Interviewer: What is the target?

Designer: An FHA domain-containing protein from the Terrabacteria group, possibly just one domain of it.

Interviewer: And the site?

Designer: A patch of loops and neighbouring strands that mixes hydrophobic and charged side chains. Every structure and binding effect here is a computer prediction, not a measurement.

Interviewer: The target sequence is: MAVRHGAPTGEEVPLLGQRLVVGRFDPETGPVDVDLSASADAAHISRQHGELSREADGRWVVRDLGSTNGVFVKAGADPAFGPRITAPRPLSNGDEVAFGNARFIFKTE

The starting nanobody, numbered sequentially along its chain, is: DVQLVESGGGLVQPGGSLRLSCAASESISNFLLMAWYRQGPGEQRELVAVIFSSGKTYYADSVKGRFTISRDNAKNMVYLLMSNLRPEDTAVYYCNRGPNSPWGQGTQVTVSS

Predicted structure:
């Protein structure tokens, strides 16, 4: 299942493929699938910060890859982000995901 | 998935030039970056150049000053202009948009007298 991810600023990042590393380019670690180097929040984003992956049952899950500043999820109905995730977290349409301070709305088509 | 097809490789003498092309099956304006890699005989695939959606570029030290990456969003093309080619540039060249995206067949560049 293909999904589209929209930022609060209106930018959309299509989620192409089954496993997407989110982070910041660095010559030592190379490109990542979702590169946030141009984000205003890039200083708070680890080179390999998080991962968005589609499980065998079709659900999308976000993981923290050992980031410095964490990965956070705000469920669509909740007024605020939850604590830094410590285990893989399934995502539903309308959830917000933050990699450090970089925020995205997870959307399915 | 997005399909990427490399072309433009060939046999060239040392000091010569080639332009490689990477054709995408959908709009590259949606890609946050595009990259060229190469793999020589018996070697691991290595990063050569990156172009970001902002227009910023990165080059591996071994090619800096000799290679230029560019993109044409209207034609859905990414290019690698290679000049002053050396025998050590001999490799299969691949374009890709991320480490977990499928790899194409690549295009062979052979630099030999």
């Amino acid at each position: 299942m293909a999904v589209r991810h929209g930022a609060p600023t209106g930018e959309e990042v299509p989620l192409l493929g089954q496993r997407l590393v989110v982070g910041r380019f660095d010559p030592e670690t190379g490109p990542v699938d979702v590169d946030l180097s141009a984000s205003a929040d890039a200083a708070h984003i680890s080179r390999q910060h998080g991962e968005l992956s589609r499980e065998a049952d079709g659900r999308w899950v976000v993981r923290d890859l050992g980031s410095t500043n964490g990965v956070f999820v705000k469920a669509g109905a909740d007024p605020a982000f939850g604590p830094r995730i410590t285990a893989p977290r399934p995502l539903s349409n309308g959830d917000e995901v933050a990699f450090g301070n970089a925020r995205f709305i997870f959307k399915t088509e | 998935d997005v399909q990427l097809v490399e072309s433009g490789g060939g046999l060239v003498q040392p000091g010569g030039s080639l332009r490689l092309s990477c054709a995408a099956s959908e709009s590259i304006s949606n890609f946050l970056l595009m990259a060229w890699y190469r793999q020589g005989p018996g070697e691991q695939r290595e990063l050569v150049a990156v172009i970001f959606s902002s227009g910023k570029t990165y080059y591996a030290d071994s090619v800096k000053g000799r290679f230029t990456i560019s993109r044409d969003n209207a034609k859905n093309m990414v290019y690698l202009l290679m000049s002053n080619l050396r025998p050590e540039d001999t490799a299969v060249y691949y374009c890709n948009r991320g480490p977990n995206s499928p790899w194409g067949q690549g295009t062979q560049v052979t630099v030999s007298s």

How do they meet?

Designer: The binder's CDR1 lies against target P14, P31, V34 and D35. Its CDR2 and framework L47 gather around target F25, while CDR3 reaches L16, R19 and P31 through D33.

Interviewer: Does the first substitution in the binder, Y58P, help or hurt?

Designer: It hurts badly in the prediction. Y58, in CDR2, rests against target F25 and P27, and with proline there is no reliable binding pose. Losing the aromatic ring probably matters, and proline may also distort the backbone.

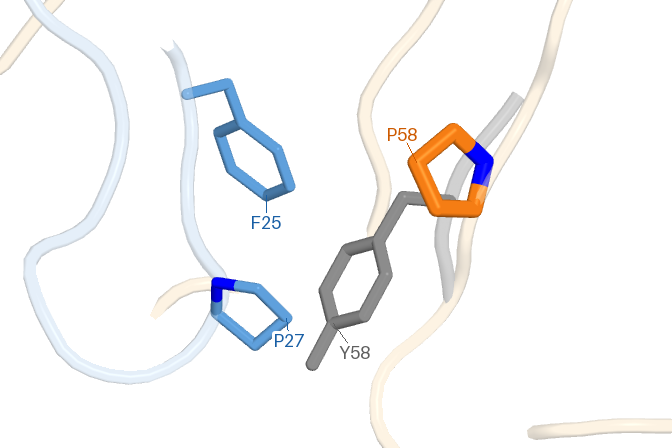
Y58P near target F25 and P27, laid onto the earlier pose, with the old side chain gray, the new one orange and target residues blue. Dashes in these pictures mark polar contacts in a single prediction; some don't hold up in repeat predictions, and the text doesn't count them.

Interviewer: Would L32R, F52K and Y58F together disrupt binding?

Designer: Yes, severely, by the prediction. L32 in CDR1 touches target V34 and D35, and both CDR2 rings touch F25. The variant finds no convincing placement. Putting charges at two hydrophobic contacts could be costly, but I can't separate the three effects.

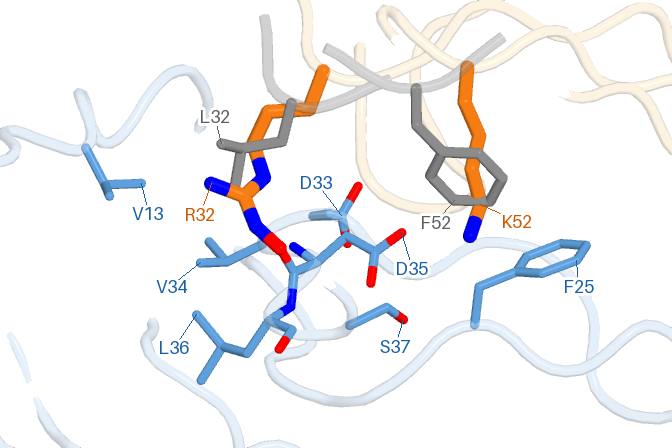
L32R and F52K, with target residues including F25, V34 and D35.

Interviewer: Say whether L32I, L33F and G98D raise binding.

Designer: They don't; predicted binding falls sharply. The two CDR1 leucines cover target P31, V34 and D35, and G98 in CDR3 grazes V32 and D33. Aspartate might crowd or repel D33, but with no trustworthy pose, that is conjecture.

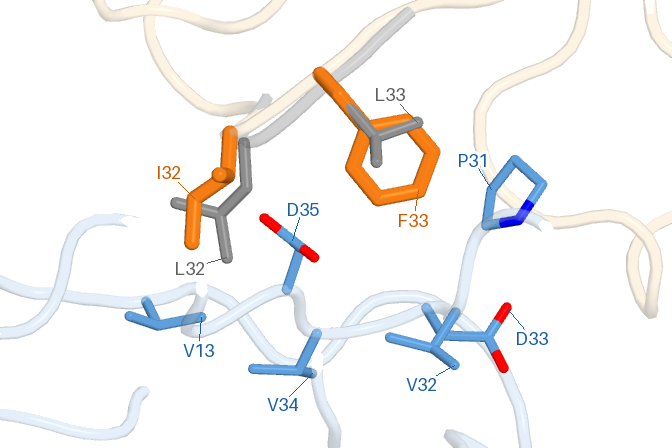
L32I and L33F laid onto the earlier pose, near target P31 through D35.

Interviewer: Is combining L32Y, F52Y and T57I harmful or helpful?

Designer: Very harmful, apparently; the modelled complex becomes unreliable. Tyrosine enlarges the side chain facing target V34 and D35 and adds a hydroxyl to the ring facing F25. T57, in CDR2, has no consistent contact to lose. Nothing here singles out a culprit.

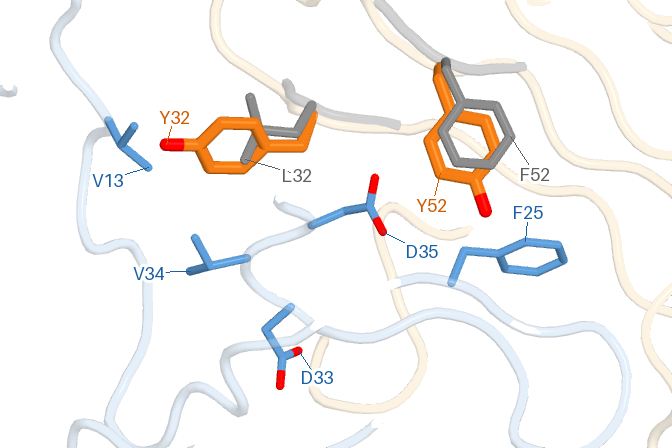
L32Y and F52Y laid onto the earlier pose, near target F25, V34 and D35.

Interviewer: Does the V50L, P99L and S101G variant bind more tightly than the current lead, our starting design?

Designer: No, it is predicted to bind far less tightly. V50 in CDR2 meets target F25, P99 lies along P31 through D33, and S101 brushes D33. No dependable pose remains. Replacing proline and adding glycine may loosen CDR3, though the larger residue at 50 could also contribute.

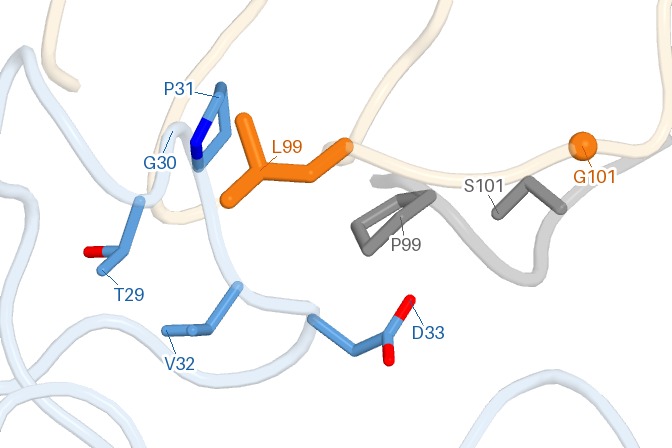
P99L and S101G laid onto the earlier pose, near target P31, V32 and D33.

Interviewer: Do F31Y, F52A and P99G help or hurt?

Designer: They hurt greatly, computationally, leaving the pose uncertain. F31 in CDR1 only skims target L16, but the other substitutions remove rings that sit against F25 and P31 through D33. Lost packing is a plausible shared cause.

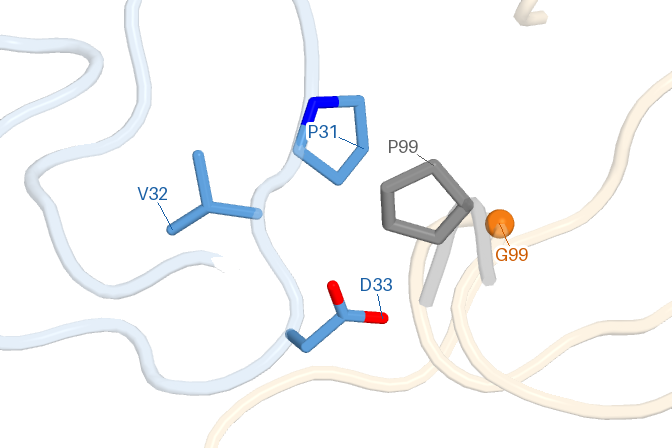
P99G laid onto the earlier pose, beside target P31, V32 and D33.

Interviewer: Would L32Y alone disrupt binding?

Designer: No, it enhances predicted binding and becomes the current lead. Tyrosine keeps leucine's contacts with target V34 and D35 and extends to V13, while binder V2 picks up L16. The broader ring seems to cover more surface. So the earlier loss with L32Y presumably involves F52Y, T57I or the combination.

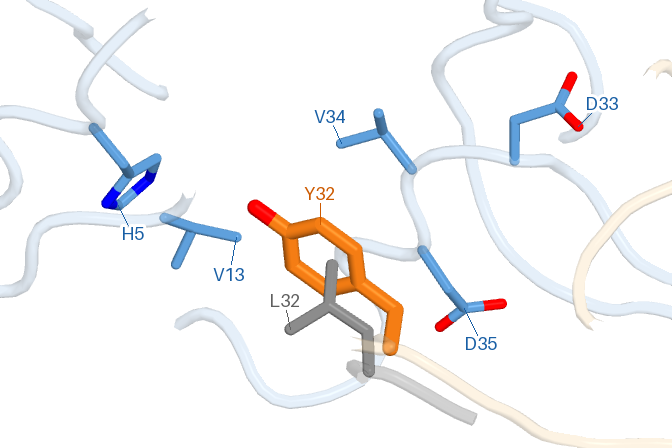
L32Y, with target residues including V13, V34 and D35.

Interviewer: Say whether adding L33F raises binding.

Designer: It doesn't; it lowers predicted binding, so L33 stays. Phenylalanine keeps target P31 but trades D35 for V32, and the binder shifts. Y32 now hydrogen-bonds to the backbone of target P14 and lies against L16 and L20. However, binder V2 and F31 lose L16, and N30 loses P14. Here the gains apparently don't cover the losses.

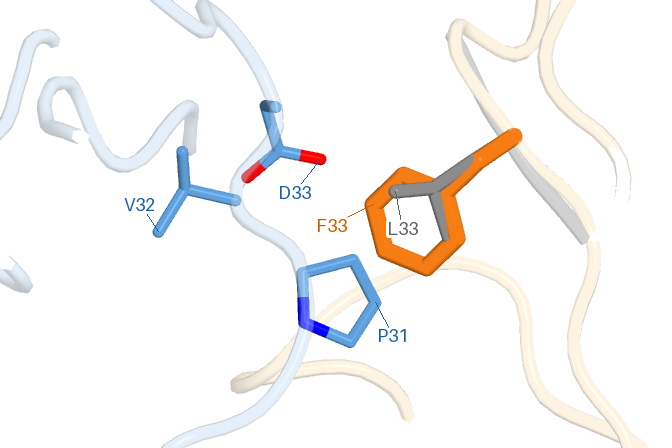
L33F near target P31, V32 and D33, with the old binder laid onto the new pose.

Interviewer: Is Y58M harmful or helpful?

Designer: Very harmful, the prediction says. The contacts with target F25 and P27 give way to an uncertain pose. Methionine is hydrophobic and lacks proline's backbone constraints, so this suggests the position needs something more specific, probably tyrosine's flat ring.

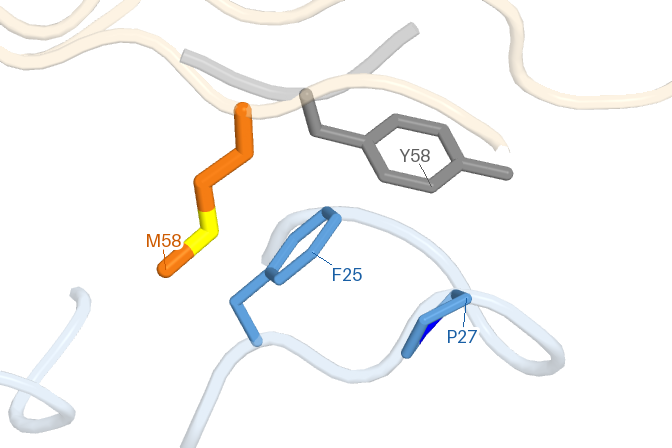
Y58M beside target F25 and P27.

Interviewer: Does the Y32W variant bind more tightly than the current lead?

Designer: Yes, more tightly as modelled, and it takes over as lead. Tryptophan retains target V13, V34 and D35 and adds R4 and L36. In this pose, position 32 seems to reward a larger aromatic surface.

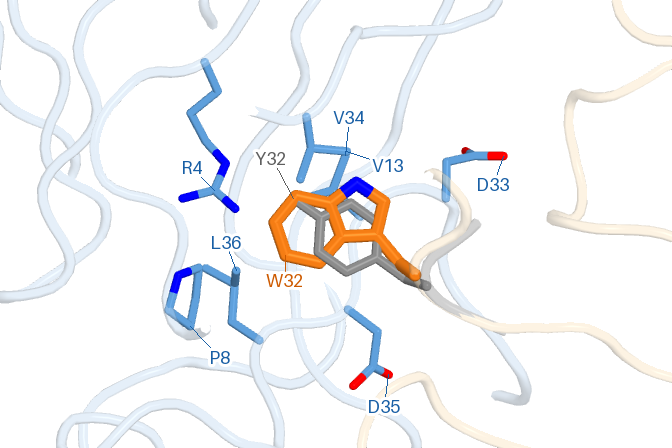
Y32W, with target residues including R4, V13, V34, D35 and L36.

Interviewer: Do Y58S, P99A and N100S help or hurt?

Designer: They hurt predicted binding heavily, with no credible pose left. All three shrink contacting side chains: Y58 against target F25 and P27, P99 against P31 through D33, and N100 in CDR3, which hydrogen-bonds to R19 and D33. Any of those losses could matter.

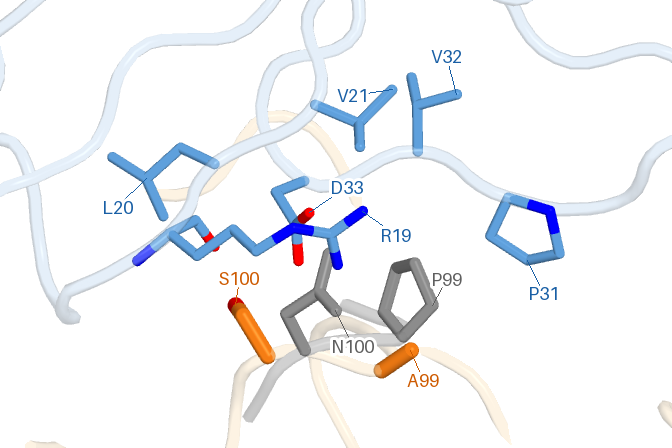
N100S and P99A laid onto the earlier pose, near target R19 and P31 through D33.

Interviewer: Would F52W disrupt binding?

Designer: Yes, predicted binding weakens, and F52 stays. Both rings lie against target F25 and D35, and tryptophan even adds a hydrogen bond to D35. The contacts don't explain the decline; an extra hydrogen bond is no guarantee of improvement.

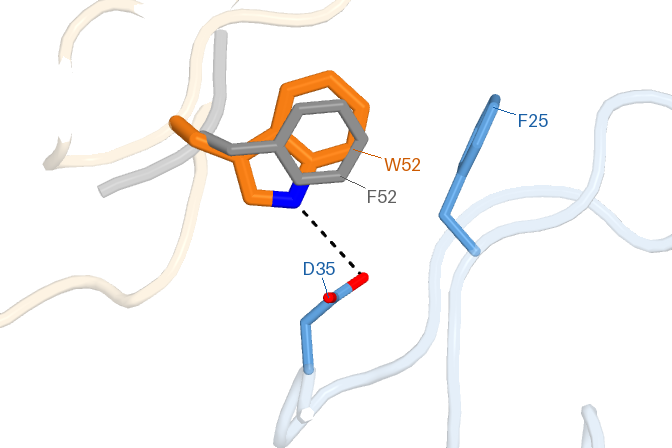
F52W beside target F25 and D35.

Interviewer: Say whether W32Y, L33F and F52W together raise binding.

Designer: They do, in the prediction, and all three enter the current lead. The binder shifts. Where W32 lay on target R4, V13 and V34 through L36, Y32 hydrogen-bonds to the backbone of P14 and L16 and nestles against L16, L20 and D33. F33 covers P31 and V32, and W52 keeps F25 but leaves D35.

Binder V50 gains target P31, P99 gains V21, and N100 bonds to E51 and the R19 backbone. Binder V2, N30 and F31 lose their contacts with P14 or L16.

Interviewer: How does that compare with L33F and F52W separately?

Designer: Each lowered predicted binding. Yet this design differs from the earlier L33F variant only by W52, so tryptophan helps once Y32 and F33 are present. It may suit the shifted pose better, though its own contacts don't show why.

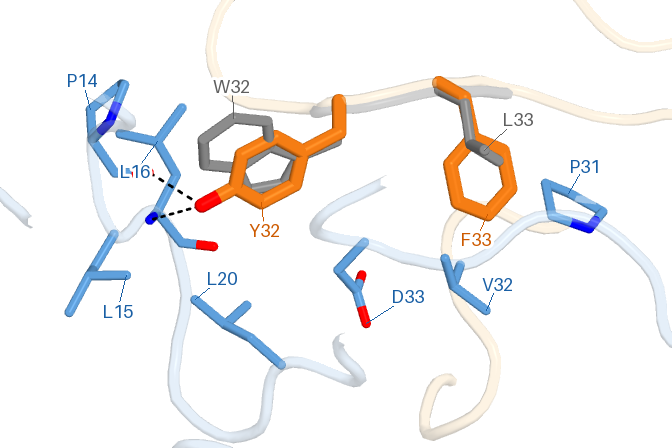
W32Y and L33F near target P14, L16, L20, P31 and V32, with the old binder laid onto the new pose.

Interviewer: Are Y32R, F33A and N100Q together harmful or helpful?

Designer: Markedly harmful, as computed. R32 loses tyrosine's backbone bonds and only grazes target D33. A33 keeps P31 but drops V32, and Q100 leaves R19 and E51 for V21 and L65. The binder moves and makes a few contacts elsewhere, but its P99 loses V21 and V32. Several anchors go at once, so none takes the blame alone.

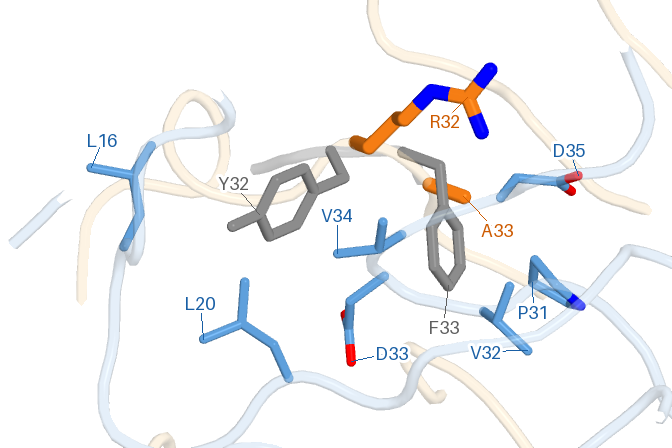
Y32R and F33A, with target residues including L16, L20, P31, V32 and D33.

Interviewer: Does the Y32L variant bind more tightly than the current lead?

Designer: No, much less tightly, by the prediction. Leucine only brushes target V13, P14 and D33. It has no hydroxyl for the P14 and L16 backbone, and it loses the packing against L16 and L20. This arrangement appears to depend on tyrosine's reach and polar tip.

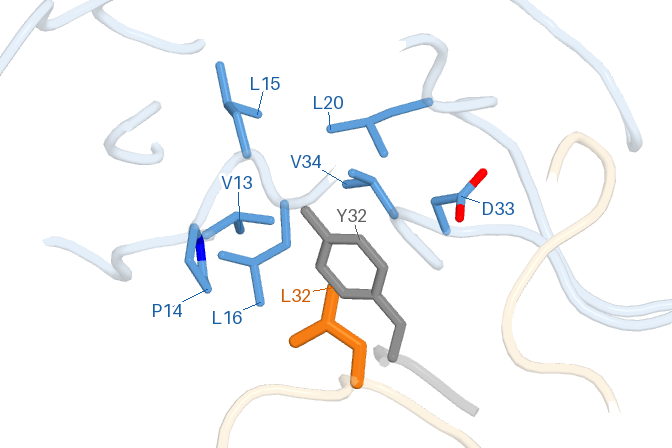
Y32L, with target residues including V13, P14, L16, L20 and D33.

Interviewer: Does N100E help or hurt?

Designer: It hurts predicted binding a great deal. Glutamate forms a salt bridge with target R19, but gives up asparagine's hydrogen bonds to the R19 backbone and E51, and puts a negative charge near E51. Binder F33 gains D33 while P99 loses V32. Repulsion and lost bonds probably outweigh the salt bridge: asparagine's amide can donate hydrogen bonds, whereas a carboxylate cannot.

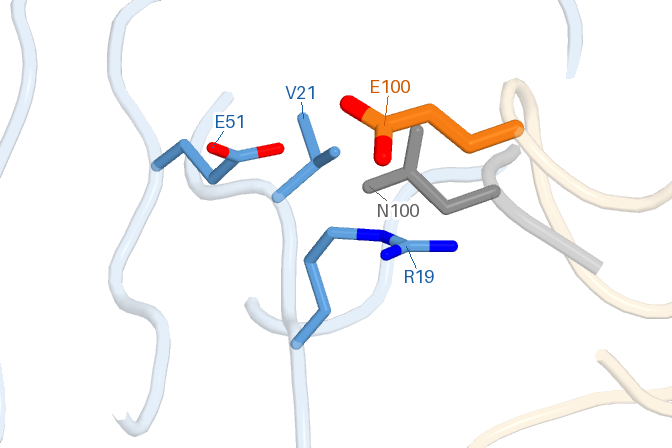
N100E among target R19, V21 and E51.

Interviewer: Would S54N disrupt binding?

Designer: No, predicted binding looks undisturbed. Neither serine nor asparagine at this CDR2 position makes lasting contact with the target, which likely explains it. The current lead keeps S54.

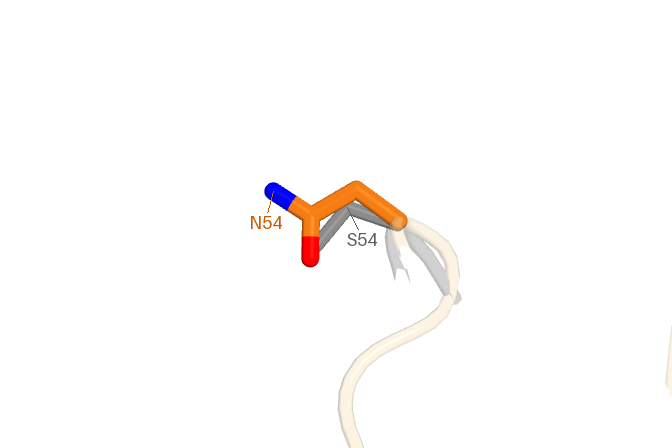
S54N, with no target residue close enough to be drawn.

Interviewer: Which design comes out best overall?

Designer: The one carrying L32Y, L33F and F52W relative to the start. Its modelled interface is confident, and its predicted binding is far better than the starting design's.

Its sequence is: DVQLVESGGGLVQPGGSLRLSCAASESISNFYFMAWYRQGPGEQRELVAVIWSSGKTYYADSVKGRFTISRDNAKNMVYLLMSNLRPEDTAVYYCNRGPNSPWGQGTQVTVSS

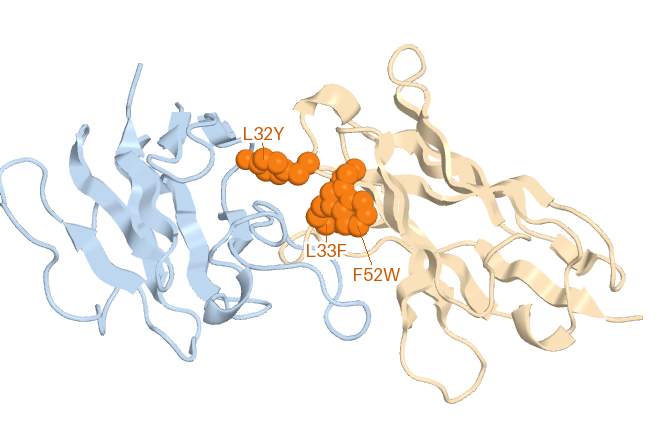
The whole final complex, target pale blue and binder pale orange, with side chains that differ from the start as orange spheres.

Interviewer: So what does this target want from a binder?

Designer: The predictions favor aromatic packing with well-placed neutral hydrogen-bonding groups. In CDR1, that means tyrosine at 32, reaching the target's P14 and L16 backbone and lying against L16 and L20, with phenylalanine at 33 over P31 and V32. Binder W52 and Y58 cover target F25, Y58 also meets P27, and L47 and V50 add hydrophobic contact at P31. In CDR3, they favor keeping P99 against target V21 and V32, and a neutral amide, N100, between R19 and E51.

They argue against proline or methionine at 58, leucine at 32 in this pose, and a negative charge at 100, where attracting R19 also means approaching E51. Above all, they favor choosing positions 32, 33 and 52 as a set, since the side chain that suits one depends on the other two.